Q: What is the target, and where is the site?

A: It is a DUF4286 domain-containing protein from Flavobacteriales. The site spans two helical stretches and neighbouring loops.

Q: Here is the target sequence: MIYYNVTINIDQTVEQTWLSWMQNKHIAEVLATGLFQQARMVKIKTDQADGSTSYAVQYTADSMDDLDQYYREHAPRLREEGLQLFGDKMLAFRTELEHISDHYPQK
And the starting nanobody: QVQLVESGGGLVRTGGSLRLSCAASGSLSTDPYYKWYRQAPGLQREWIATILGEDYIRYASSVEGRFTGSRENEETVYLYLNNLEPEDTAVYYCEVFDFDESESYWGQGTQVTVSS

Predicted starting complex, target first:
């Protein structure tokens, strides 16, 4: 299992519009490719000196082959969507995470 | 349901100017966003501007400095086309995204023709 993790730094002047767009359109479009099982979106609770806020969206893929297919067939179009709306007010950092283990409290 | 109507196209000489309007009717969210596109014959549709409220307007490099977007209210946006060139000849479209419906709506387009 591979997690495609996108960390986004978003300028405060467009943050609310970006949140609405992510939750109402963009995440659904990424999931509609059929290459991801789910997405989790979180806010990063660290204050930024310039007033920007960071978020992470983690998409779950079955394999690197599925993620590589996403990169070839879908990512350019879907990334261009965000660029057309937000330009340099949205900065994205992308990492590929391999699941190792989950741990739970003992009873 | 939202309906969009573009207007303001026409025939203009090189160096001329036009104002395009995009008017939405129907039920919109309180903060929709608008995009302007154009399509010349035989080419793919080209994004040219995005309008996010009054204060943030983004342009494609091909039109930056010549085109100016503005928003009158939640239902009406403009695109001012200045210093027009024959290469700007196209059908111009607007799109609105309605957050309440999670839907995009498109107008039928308005023709801009720039003569030499």
């Amino acid at each position: 299992m591979i997690y495609y993790n996108v960390t986004i730094n978003i300028d405060q002047t467009v943050e609310q519009t970006w949140l609405s767009w992510m939750q109402n359109k963009h995440i659904a479009e990424v999931l509609a490719t059929g290459l991801f099982q789910q997405a989790r979106m979180v806010k990063i609770k660290t204050d930024q000196a310039d007033g920007s806020t960071s978020y992470a969206v983690q998409y779950t893929a079955d394999s690197m082959d599925d993620l590589d297919q996403y990169y070839r067939e879908h990512a350019p179009r879907l990334r261009e969507e965000g660029l057309q709306l937000f330009g340099d007010k949205m900065l994205a950092f992308r990492t590929e995470l391999e699941h190792i283990s989950d741990h739970y409290p003992q009873k | 349901q939202v309906q969009l109507v573009e207007s303001g196209g026409g025939l203009v000489r090189t160096g001329g100017s036009l104002r395009l309007s995009c008017a939405a009717s129907g039920s919109l969210s309180t903060d929709p966003y608008y995009k302007w596109y154009r399509q010349a014959p035989g080419l793919q549709r080209e994004w040219i501007a995005t309008i996010l409220g009054e204060d943030y307007i983004r342009y494609a490099s091909s039109v930056e400095g010549r085109f100016t977007g503005s928003r009158e209210n939640e239902e009406t946006v403009y695109l001012y086309l200045n210093n027009l060139e024959p290469e700007d000849t196209a059908v111009y479209y607007c799109e609105v995204f309605d957050f309440d419906e999670s839907e995009s709506y498109w107008g039928q387009g308005t023709q801009v023709t720039v003569s030499s």
How should I read the results?

A: All structures and changes in binding are computed, not measured. Numbering runs sequentially along each chain, without an antibody scheme, and mutations are always in the nanobody. The starting sequence, which has no reliable pose, is the first working design.

Q: Does R58Y/F99Y improve or worsen binding?

A: It is predicted to worsen it. CDR2 trades a positive charge for an aromatic ring and CDR3 gains a hydroxyl, but neither design docks convincingly, so contacts offer no explanation.

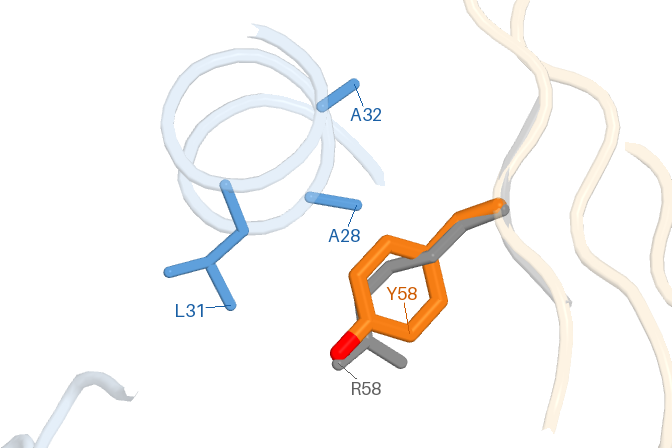
R58Y near target A28, L31 and A32, with the old binder laid onto the new pose; old side chains are gray, new ones orange and target residues blue. Each close-up shows one of several predicted models, with close polar atoms joined by dashes; only those that persist from model to model count as bonds in the text.

Q: Does F97Y make it a weaker binder?

A: Yes, weaker in the prediction. Adding a hydroxyl to this CDR3 ring leaves the pose uncertain and the cause unclear.

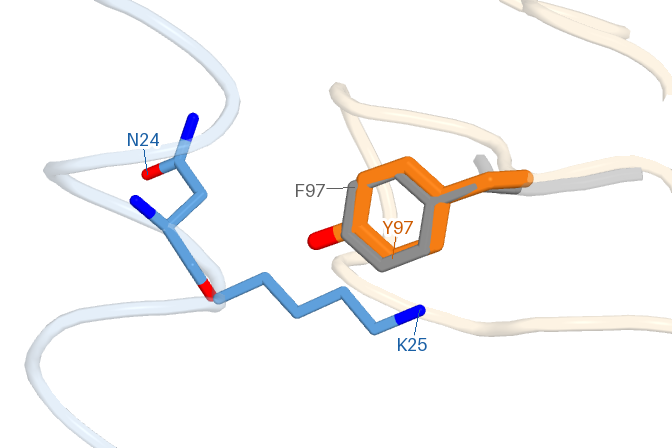
F97Y beside target N24 and K25.

Q: Is complex formation favoured or disfavoured by S104H?

A: Disfavoured, as modelled. Histidine is bulkier than this CDR3 serine, but there is again no dependable interface to interpret.

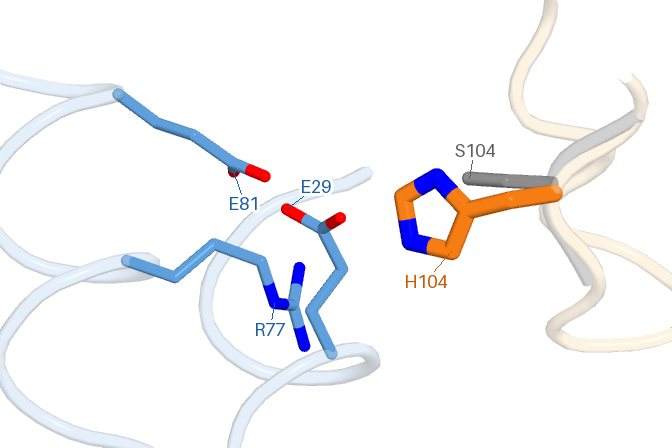
S104H near target E29, R77 and E81, with the old binder laid onto the new pose.

Q: Does R58N leave binding intact?

A: Yes, and it is predicted to improve it. A credible pose appears, with N58 in CDR2 hydrogen-bonding to the target backbone at L83 and Q84. A short, neutral amide probably fits there better than a long, charged arginine. This becomes the working design.

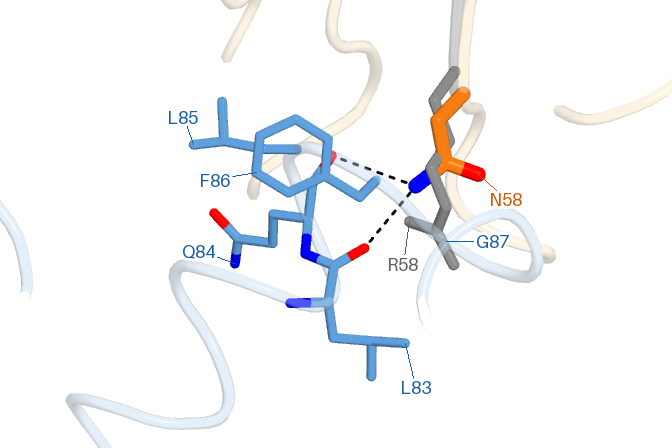
R58N beside target L83, Q84, L85, F86 and G87.

Q: Does L52F/Y56F/F99D bind less or more avidly than the working design?

A: Far less avidly, by prediction, and the pose becomes unreliable. In CDR2, L52 packs against target V14, T17, L85 and F86, and Y56 against V14, F86 and K89. In CDR3, F99 rests on target S20 and W21. Crowding at 52 or a charge beside that tryptophan could be responsible, but the effects cannot be separated.

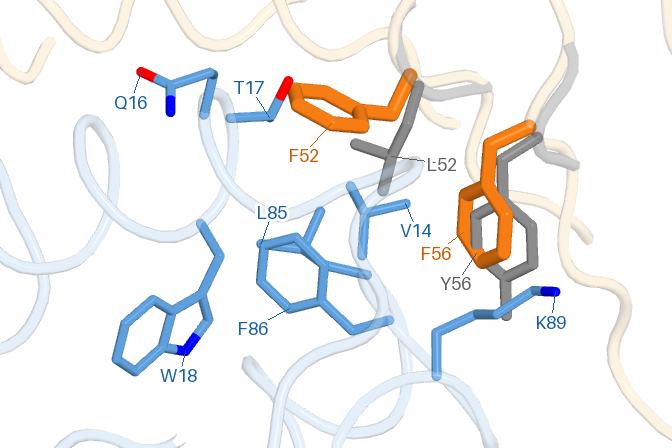
L52F and Y56F among target V14, T17, L85, F86 and K89, laid onto the earlier pose.

Q: Does Y33M/N58Y hold the target more tightly?

A: Seemingly not; its modelled grip loosens greatly and no clear pose remains. Y33 in CDR1 lies against target W21 and L85 and hydrogen-bonds to K25. Methionine lacks both its ring and its hydroxyl, while N58Y removes the amide that reaches the target backbone. Either loss could matter.

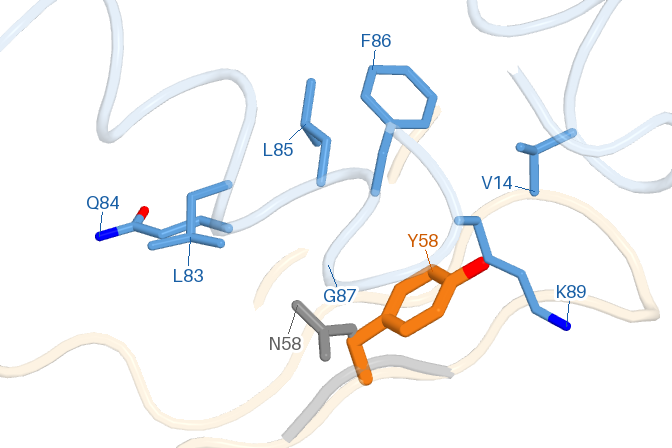
N58Y near target L83, Q84 and G87, laid onto the earlier pose.

Q: What does L52I/Y56K do to binding?

A: It worsens predicted binding sharply, leaving the placement uncertain. Isoleucine branches closer to the backbone than leucine and may fit the target's V14 and F86 patch poorly. Lysine replaces a packing ring with a positive charge near target K89, where repulsion is plausible.

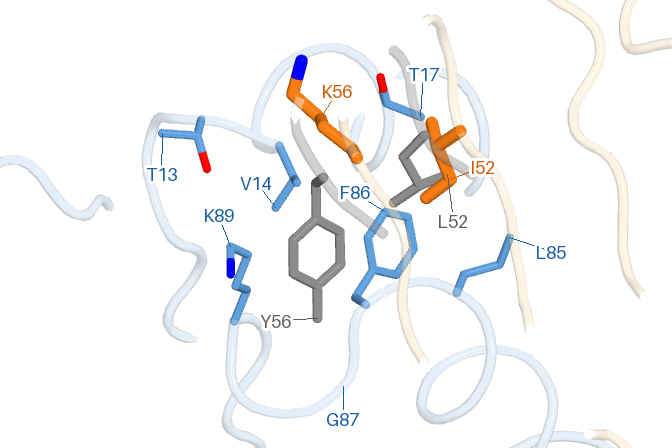
L52I and Y56K among target V14, T17, F86 and K89.

Q: Is D31S/Y33K a weaker binder?

A: Yes, a much weaker one in the prediction, with no settled pose. D31 in CDR1 only grazes target T17, so suspicion falls on Y33K, though it is not isolated. It swaps the ring against target W21 and L85 for a charge that could repel K25.

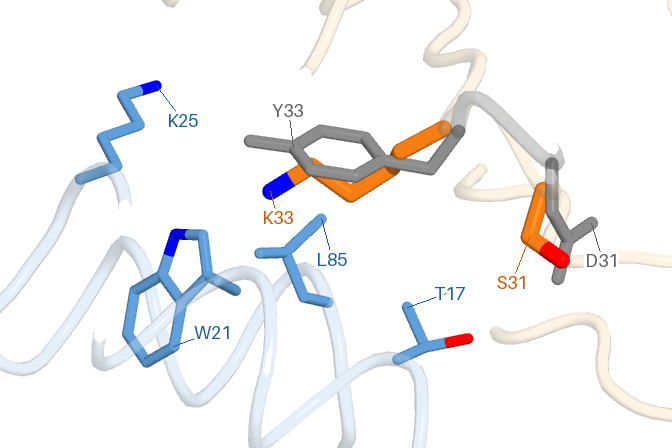
D31S and Y33K near target T17, W21, K25 and L85, laid onto the earlier pose.

Q: Does Y56F/F97Y favour or disfavour the complex?

A: It is computed to favour it. F56 keeps the packing on target V14, F86 and K89, so tyrosine's hydrogen bond to the F86 backbone appears dispensable. Y97 lies against target K25 as F97 did. Elsewhere, F99 reaches target T17, while L52 loses L85 and S102 loses its bond to the N24 backbone. These shifts do not clearly explain the gain. Both mutations appeared in earlier setbacks, so context seems to matter. The pair enters the working design.

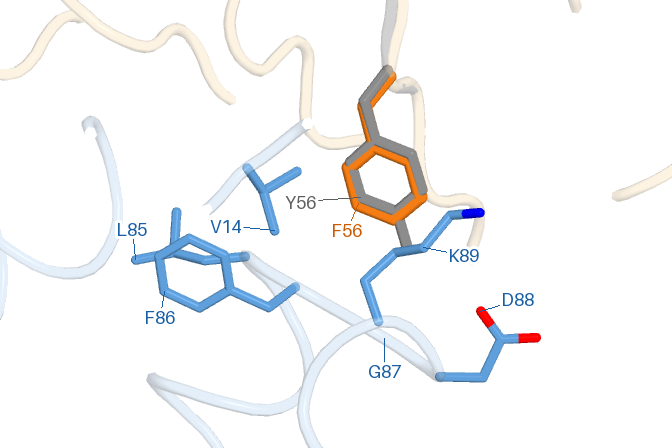
Y56F beside target V14, F86 and K89.

Q: Does binding survive K35P?

A: No, predicted binding is badly impaired and the pose is lost. K35 in CDR1 hydrogen-bonds to target Q84 and packs against L85. Proline cannot donate that bond and may also distort the nanobody's strand.

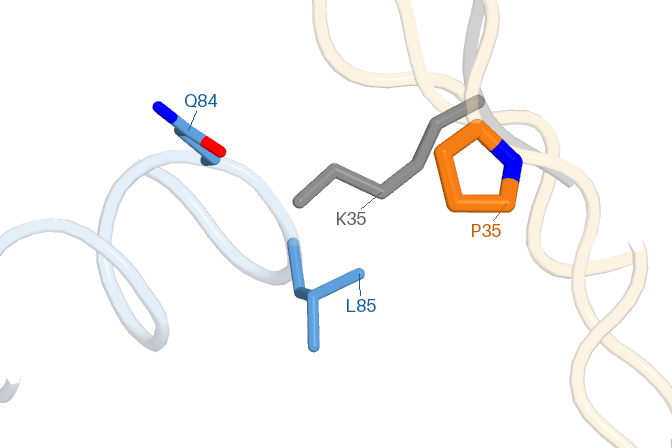
K35P beside target Q84 and L85.

Q: Is Y33D/Y97W a less or more avid binder?

A: Far less avid, as computed, with no trustworthy pose. Y33 bonds to target K25 and packs on L85, and Y97 also leans on K25. Aspartate might pair with that lysine but gives up the ring's packing, and tryptophan may be too large.

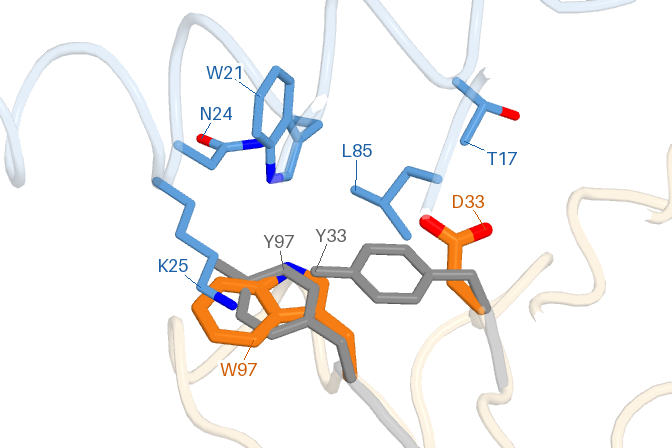
Y33D and Y97W near target W21, N24, K25 and L85, laid onto the earlier pose.

Q: Does G53T/I57S tighten the hold?

A: Seemingly yes; the predicted grip is much tighter. Neither original CDR2 residue makes a lasting contact. T53 now brushes target T13 and T17, while S57 makes no persistent contact. L52 regains target L85, and F99 loses T17. Such small shifts hardly explain the gain, though replacing glycine may steady the loop. Both mutations join the working design.

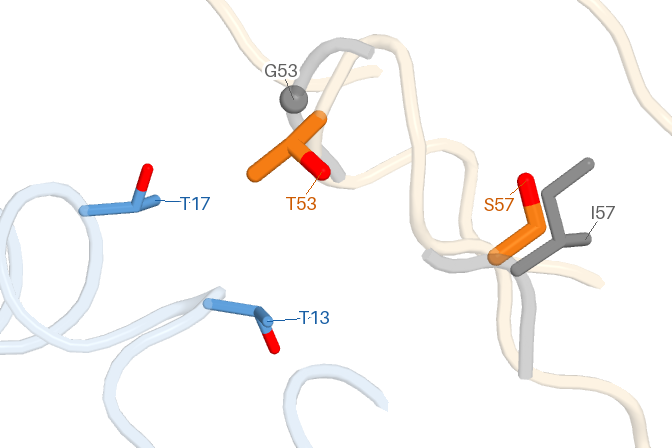
G53T and I57S with target T13 and T17.

Q: Is binding better or worse with Y33L/L52H/S102I?

A: Much worse, by prediction, and the docking becomes doubtful. Leucine removes the Y33 ring from target W21 and L85, and histidine brings polarity to L52's largely hydrophobic patch. S102 in CDR3 only skims target N24. The first two mutations are likelier causes, but neither is isolated.

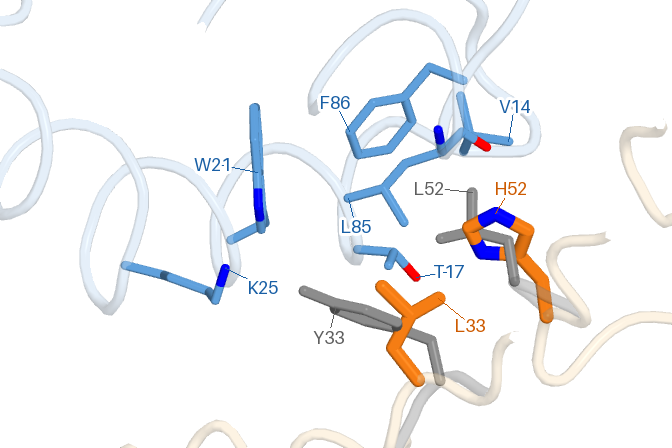
Y33L and L52H among target V14, W21, L85 and F86, laid onto the earlier pose.

Q: Does N58F weaken the binder?

A: Yes, predicted binding is far weaker, without a firm pose. Phenylalanine's side chain cannot hydrogen-bond to the target backbone at L83 and Q84. Together with the arginine and tyrosine results, this suggests that the position needs something compact and polar.

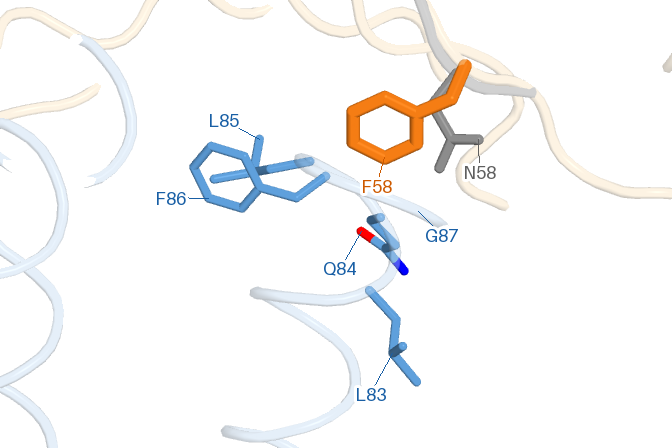
N58F near target L83, Q84 and G87, laid onto the earlier pose.

Q: Is complex formation helped or hindered by Y97K?

A: Strongly hindered, as modelled. Y97 packs against target K25, whereas K97 makes no stable contact, perhaps because the like charges repel. F99 gains target T17 but loses S20, Y33 loses W21, and K35 loses L85, so the disturbance spreads.

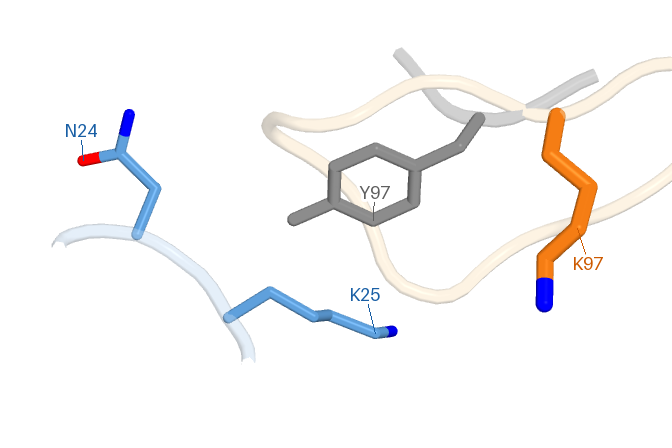
Y97K beside target N24 and K25.

Q: Does P32N/F99L/E101A preserve binding?

A: Yes, and predicted binding improves. L99 keeps F99's packing on target S20 and W21, and its backbone now hydrogen-bonds to N24. Positions 32 in CDR1 and 101 in CDR3 make no lasting contact before or after, but D31 gains a hydrogen bond to target S20. The loops may settle more closely, though no single mutation can take the credit. All three are kept.

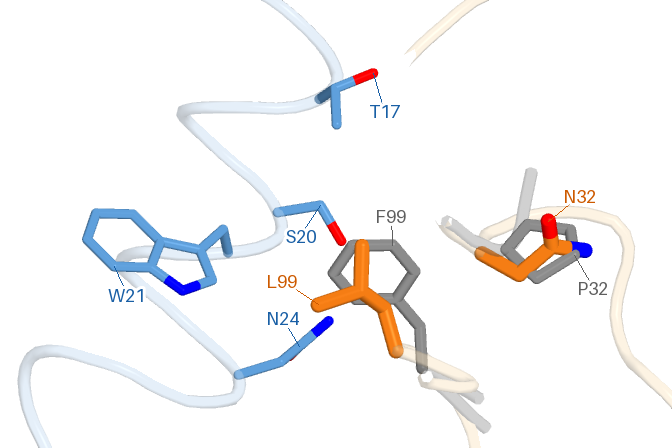
P32N and F99L with target T17, S20, W21 and N24.

Q: Which design comes out best overall?

A: That last one, which carries P32N/G53T/Y56F/I57S/R58N/F97Y/F99L/E101A. It has a confidently modelled interface and is predicted to bind far better than the start.

Its sequence is: QVQLVESGGGLVRTGGSLRLSCAASGSLSTDNYYKWYRQAPGLQREWIATILTEDFSNYASSVEGRFTGSRENEETVYLYLNNLEPEDTAVYYCEVYDLDASESYWGQGTQVTVSS

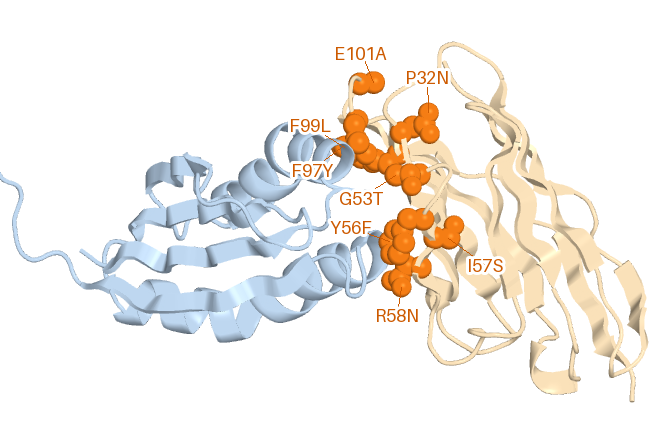
The final complex, with the target pale blue, the binder pale orange and side chains that differ from the start as orange spheres.

Q: What does this target want from a binder?

A: The predictions favour hydrophobic packing bordered by hydrogen bonds. In CDR2, that means leucine at 52 and an aromatic ring at 56 over target V14 and F86, with a small amide at 58 for the L83 and Q84 backbone. Binder K35 and T50 also bond to target Q84 and pack on L85, while framework W47 rests on Q84.

Along the other helix, they favour tyrosine at 33 for target W21 and K25, a ring at 97 against K25, and a hydrophobic residue such as leucine at 99 on S20 and W21, with binder D31 bonding to S20. The T53 and S57 pair is favoured despite little direct contact.

The clearest things to avoid are bulky residues at 58, proline at 35 and lysine at 97. Every design replacing Y33 or L52 also fares much worse, as do those with a charge at 56 or 99, though always alongside other mutations.